Q: The target is ribosome-binding factor A from Bacteria division WOR-3: MQYRERRVADAIRDIVADIILTKIADPGVGFVTVTRCSLSRDLRNATIYFSAMGDEEERQRSLAHLEHARGFIRHQLGLRLKMKFLPDIHFELDEILAQEQRIGKLLDELNPKPETEPQPGNEENN

The starting minibinder is: SENRKYYEEMAGAKTEEEFRRVAEEMLEANAEKGKVTPQEAEEWLDDLLRQFRFRMAMERAEAQ

Backbone model:
């Protein structure tokens, strides 16, 4: 059961990524890559997580433009995915990498390194 | 810039070597502009290669 749902979610992830790369002409989407997909338990909602290039404003612009294209993307997904129910799709920025960097910065603040500039590199704990 | 040419080249790539070369070139150009860190670029490349391998697998299945 869980493996089959994950296989469906992975298929949605990869199909949506291809649709974005090959079928979306909106320059406001910017440069994005789809990283993962999460299906709701009832299989009626799929959350598409993506990474976007740029600063926070550019990332939010990408999100807004993908949400605007959501209906078109869902239609294209339906042409390729043979399910009884085609899930509604939602887009979210993937924050996992940002969380890892945030945790690293917190650890640096809690464990101050020797900060003499003549000792670069060989004793860093980043 | 728009990165439009990289999109077109990646969409048209027929081998993983070609796709990887274009993806690395694009990520390098954006790293020079400060739009992606080296660590982010590695994760982006992994994701892009997964997408390409999926596309090739689908095309191979359809050709049979």
């Amino acid at each position: 059961m869980q493996y089959r749902e994950r296989r469906v979610a992975d298929a949605i992830r990869d199909i949506v990524a291809d649709i974005i790369l090959t079928k979306i002409a909106d320059p406001g989407v910017g440069f994005v890559t789809v990283t993962r997909c999460s299906l709701s338990r009832d299989l009626r909602n799929a959350t598409i997580y993506f990474s976007a290039m740029g600063d926070e404003e550019e990332r939010q612009r990408s999100l807004a433009h993908l949400e605007h294209a959501r209906g078109f993307i869902r239609h294209q997904l339906g042409l390729r995915l043979k399910m009884k129910f085609l899930p509604d799709i939602h887009f979210e920025l993937d924050e996992i990498l940002a969380q890892e960097q945030r945790i690293g910065k917190l650890l640096d603040e809690l464990n101050p390194k020797p900060e003499t500039e003549p000792q670069p590199g060989n004793e860093e704990n980043n | 810039s728009e990165n439009r040419k990289y999109y077109e080249e990646m969409a048209g790539a027929k081998t993983e070597e070609e796709f990887r070369r274009v993806a690395e070139e694009m990520l390098e150009a954006n790293a020079e502009k400060g739009k992606v860190t080296p660590q982010e670029a590695e994760e982006w490349l992994d994701d892009l290669l997964r997408q390409f391998r999926f596309r090739m697998a689908m095309e191979r299945a359809e050709a049979q």

A: All structures and outcomes here are computed, so any verdict on binding reflects a predicted interface rather than a measurement.

Q: What do M26W and K35F do? The binder's M26 touches the target's F31, while K35 touches M53 and forms a salt bridge with E58.

A: They are expected to hurt, and the mutant has no reliable docked structure. Crowding by tryptophan or loss of the charge pair could be responsible.

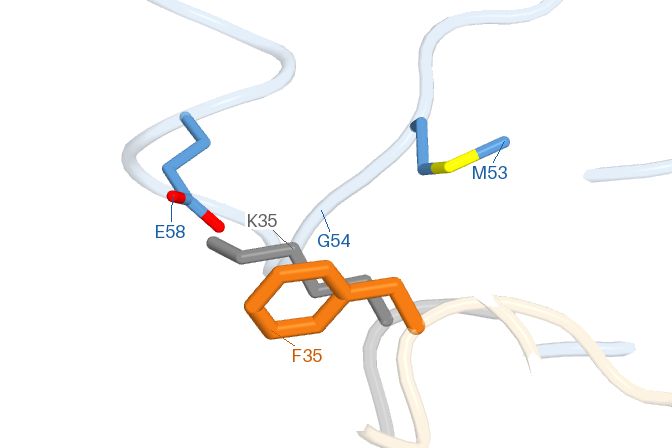
K35F near the target's M53, G54 and E58, with the old side chain gray, the new one orange and target residues blue. Throughout, dashed lines are the polar contacts of just the one model drawn; only those that persist from model to model count as bonds in the text.

Q: What about A11Y, E40D and R50N? A11 meets the target's T22, E40 has no lasting contact, and R50 lies against the like-charged R13.

A: This mutant scores below the start. Its placement is too uncertain to explain why, so the start stays the current lead.

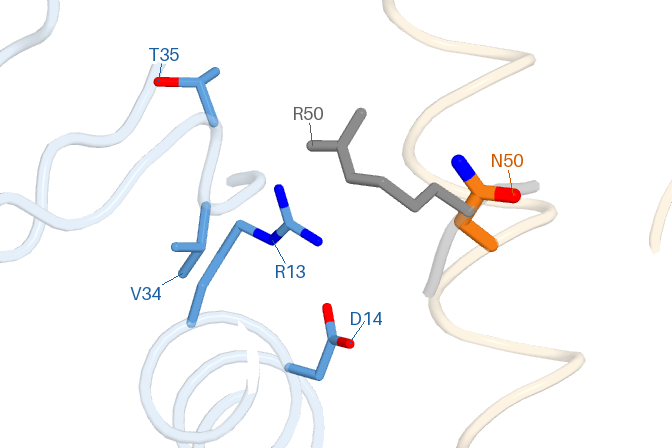
R50N beside the target's R13, D14, V34 and T35.

Q: And Y7T with F54N? Y7 touches the target's L21 and F31 and hydrogen-bonds to the G30 and V32 backbone. F54 rests on D14 and I15.

A: The pair is computed to be about neutral and is dropped. T7 keeps only L21, while N54 hydrogen-bonds to D14, perhaps offsetting the lost packing.

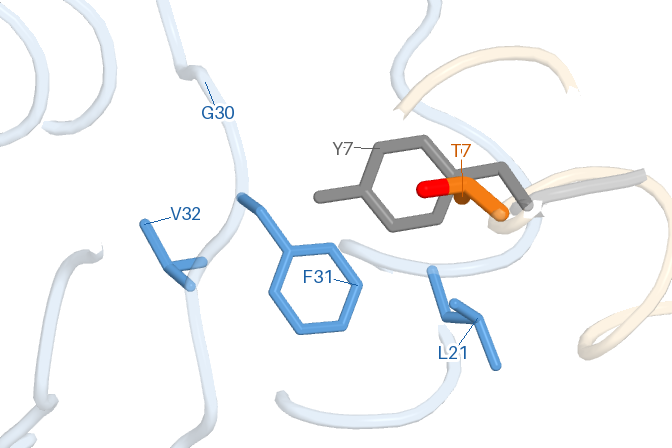
Y7T near the target's L21, G30, F31 and V32.

Q: Suppose Y7R comes with W44F? W44, in helix 3, covers the target's F31, V32, T33, S51, A52 and M53.

A: That is expected to help, and the mutant becomes the current lead. F44 reaches the same residues, and R7 retains L21, F31 and the G30 hydrogen bond. The smaller ring may fit the target's strands more comfortably, but neither edit is tested alone.

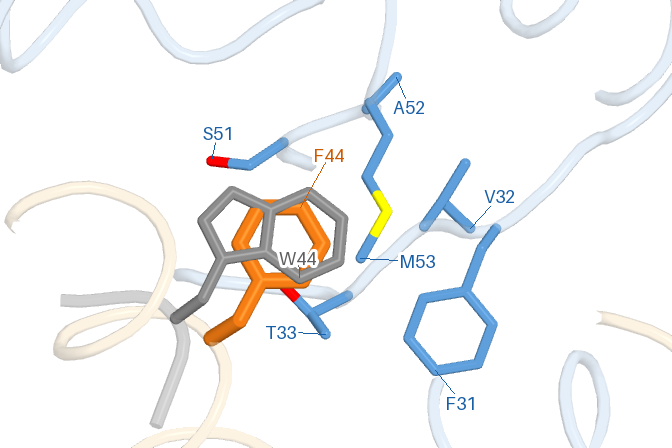
W44F against the target's F31 to T33 and S51 to M53.

Q: How do R7Q and L48M fare? R7 has those contacts, and L48 touches the target's F31 and T33.

A: They score level with the current lead, which stays. Both new residues preserve the contacts, suggesting that position 7 can work without a positive charge.

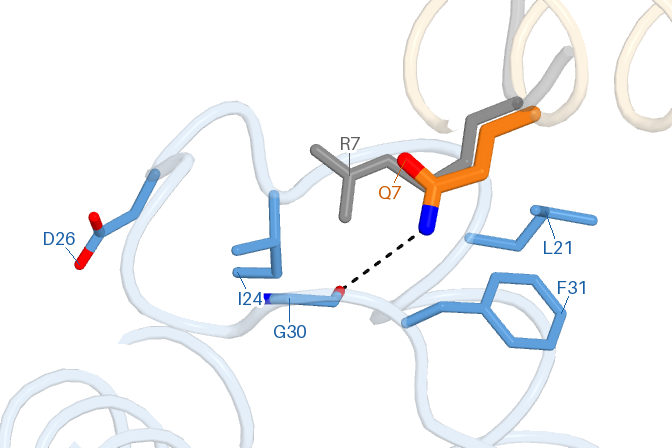
R7Q among the target's L21, I24, D26, G30 and F31.

Q: What about R4L and M26G? R4, in helix 1, has no stable partner. M26, in helix 2, touches the target's F31 and M53.

A: The mutant scores above the current lead and replaces it. L4 settles on the target's A25 and P27, R7 adds a hydrogen bond to the D26 backbone, and G26 only grazes F31. Nonpolar cover for the target's loop may help, as may the room freed by glycine.

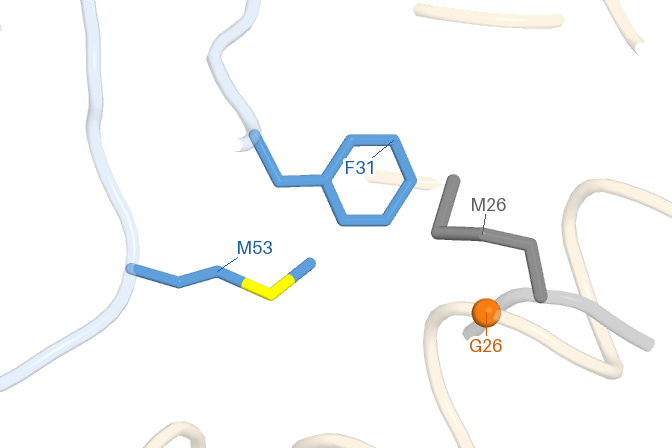
M26G near the target's F31 and M53.

Q: And T37P with E40N, where neither original residue holds a steady target contact?

A: These are computed to be unfavorable. P37 reaches the target's M53 and Q101, but the binder's K35 loses its backbone hydrogen bond to G54, and V36 leaves M53. Proline may be reshaping the binder's loop.

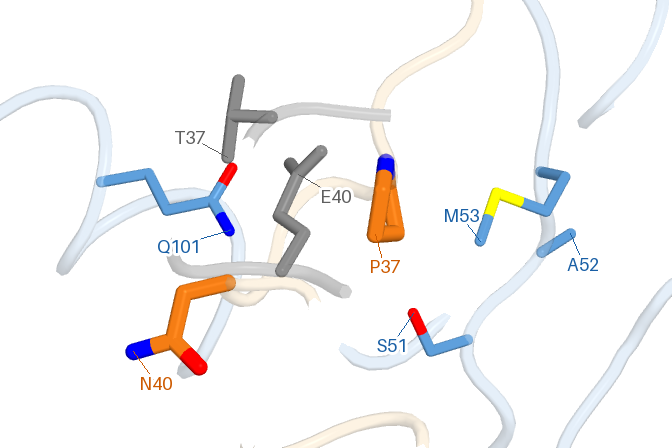
T37P and E40N near the target's S51, A52, M53 and Q101, with the old binder overlaid on the new pose.

Q: What happens with L48F and Q51N? L48 lies on the target's F31 and T33, and Q51 on A17.

A: No real change is expected, so neither is kept. Both positions hold their partners, and gains and losses elsewhere may cancel.

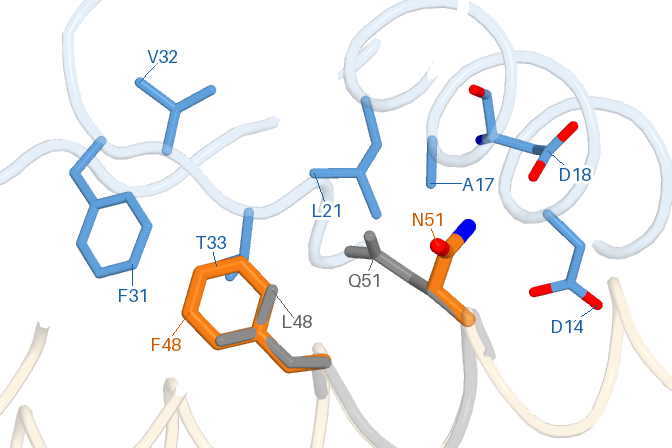
Q51N and L48F near the target's A17, F31 and T33.

Q: Consider M10W, G34H and Q39S. M10 touches the target's L21 and F31, G34 has no regular partner, and Q39 brushes L97 and Q101.

A: The mutant scores far below the current lead, with no dependable pose. Tryptophan might overfill its site, or the binder's loop might need glycine's flexibility.

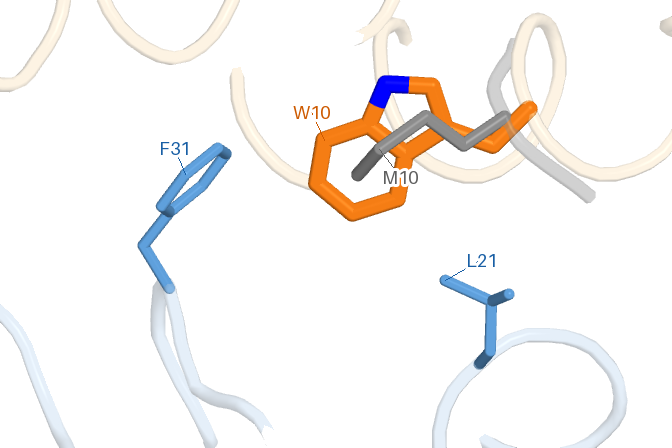
M10W beside the target's L21 and F31.

Q: How about Q39E and E43V? Q39 only skims the target, while E43 rests on its L97.

A: The result is computed to be neutral, and the current lead stands. E39 meets the target's L97 and V43 touches I96 and L97, but contacts with L21 and D18 are lost elsewhere, possibly balancing this.

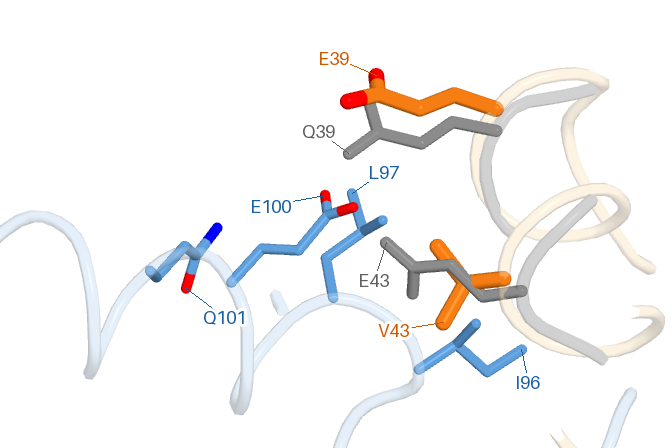
Q39E and E43V near the target's I96, L97, E100 and Q101.

Q: And L4R with R7E? L4 covers the target's A25 and P27. R7 touches L21 and V29 and hydrogen-bonds to the backbone of I24, D26 and G30.

A: Together they are expected to hurt. R4 keeps only P27, and E7 touches L21 and F31 without those hydrogen bonds. Glutamate cannot donate to backbone carbonyls as arginine and glutamine can, which may explain part of the decline.

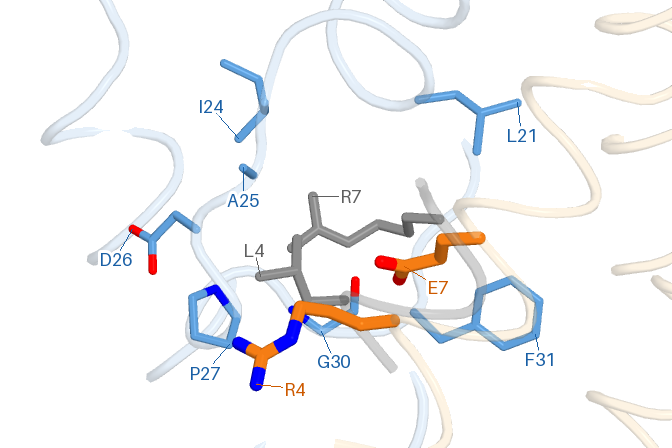
R7E and L4R along the target's I24 to P27, G30 and F31.

Q: What do N3E and F44Y do? N3 touches the target's F31, and F44 contacts V32, T33 and S51 to M53.

A: They are computed to be strongly unfavorable. E3 still touches F31, while Y44 hydrogen-bonds to the A52 and M53 backbone and loses V32. Burying a hydroxyl or placing a charge beside F31 may cost more than these bonds return.

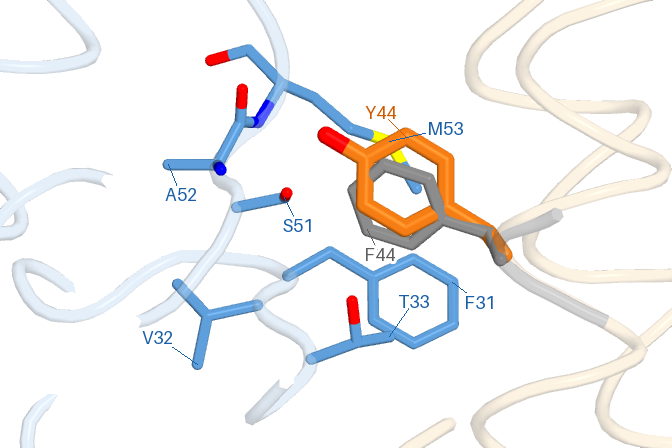
F44Y against the target's F31 to T33 and S51 to M53.

Q: What about Q39E, D47L and L48F? Q39 grazes the target's L97 and Q101, D47 touches T33, and L48 touches F31 and T33.

A: This combination is expected to help and becomes the current lead. L47 spans the target's T33 and T35, F48 adds V32, and E39 meets L97. Leucine plausibly suits the threonine methyl groups better than aspartate. The other two edits appeared in neutral mutants, which points toward D47L without isolating it.

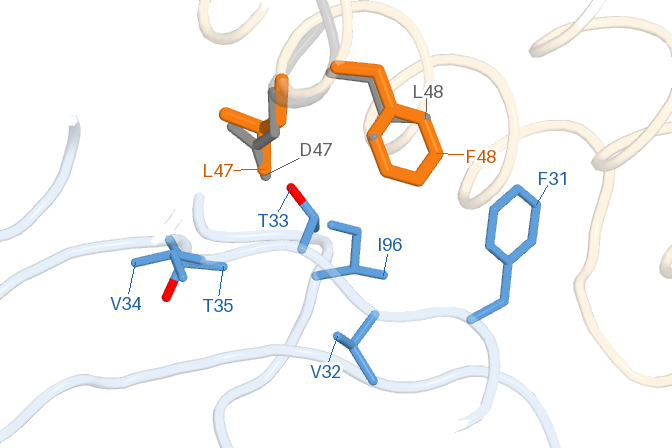
L48F and D47L along the target's F31 to T35 and I96.

Q: And N3L with E40V? N3 sits against the target's F31, and E40 now lies on I96 and L97.

A: A large drop below the current lead is predicted. L3 hardly reaches F31, V40 shifts to the target's E100 and Q101, and the binder's E43 loses I96 and nears the like-charged E100. Helix 3 may be seated less well.

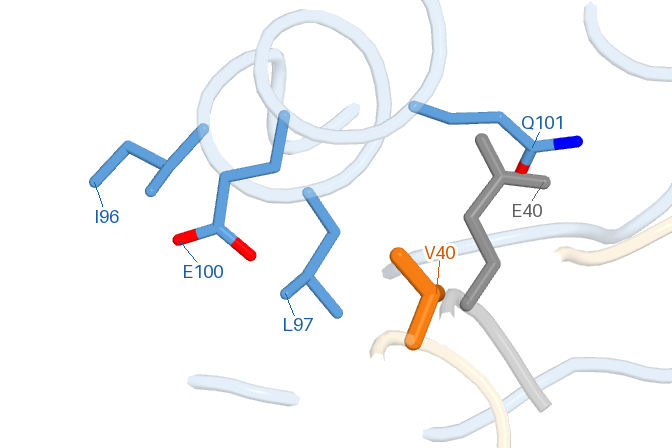
E40V near the target's I96, L97, E100 and Q101.

Q: How do K35R, F44L and L47Y fare? K35 bonds with the target's G54 and E58, F44 touches T33, S51 to M53 and I96, and L47 covers T33 and T35.

A: They are expected to hurt badly. R35 and Y47 keep their partners, but L44 retains only T33. Losing the ring's broad coverage seems the likeliest cause.

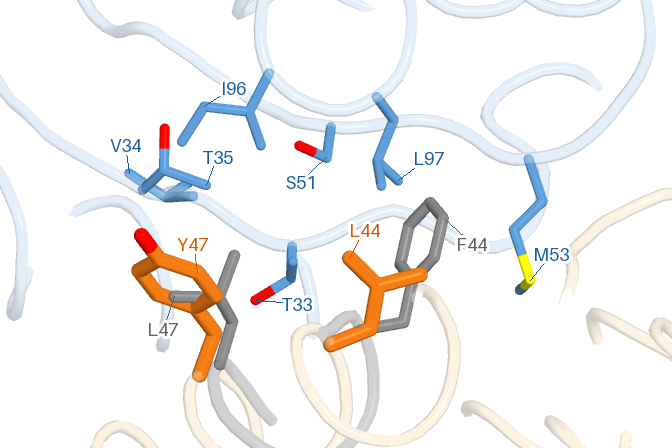
F44L and L47Y near the target's T33, T35, S51, M53 and I96.

Q: What about A11L, E39S and F48W? A11 touches the target's L21 and T22, E39 touches L97, and F48 spans F31 to T33.

A: The mutant scores far below the current lead. L11 keeps its partners, but W48 holds only F31, S39 leaves L97, and R7 loses L21 and its D26 bond. The bulkier residues may push the binder out of position.

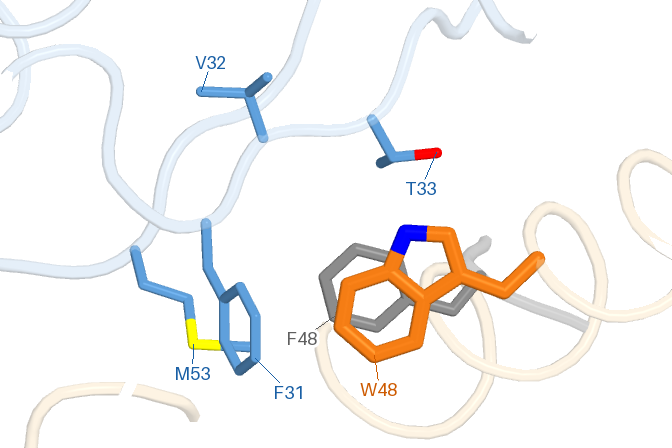
F48W beside the target's F31, V32, T33 and M53.

Q: Which design is best overall?

A: The current lead, carrying R4L, Y7R, M26G, Q39E, W44F, D47L and L48F. It scores far above the start, with a confidently predicted interface: SENLKYREEMAGAKTEEEFRRVAEEGLEANAEKGKVTPEEAEEFLDLFLRQFRFRMAMERAEAQ

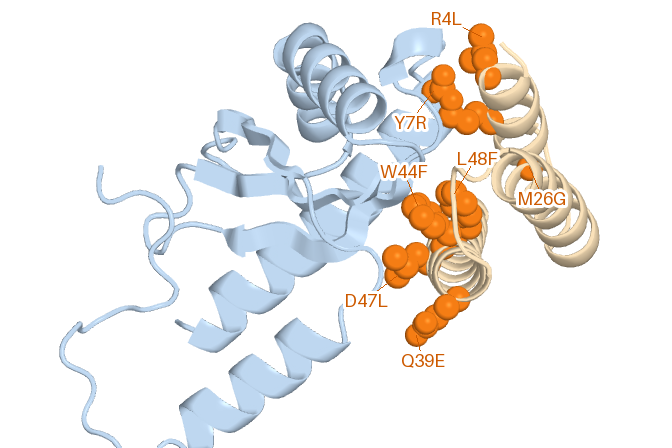
The final complex, with the target pale blue, the binder pale orange and side chains that differ from the start as orange spheres.

Q: What does this target want from a binder?

A: The predictions favor nonpolar cover over the target's F31 to T35 and S51 to M53, supplied by the binder's F44, L47 and F48. They also favor leucine at binder position 4 against the target's A25 and P27, and a long hydrogen-bond donor at 7 for the loop backbone. The binder's M10 and A11 cover the target's L21, K35 pairs with E58, and E40 rests on I96 and L97.

The predictions lean against extra bulk at binder positions 10, 11 and 26, tryptophan at 48, tyrosine or leucine at 44, glutamate at 7, proline at 37, and replacing N3 or E40. Every edit came with others, so these single-position preferences remain inferences.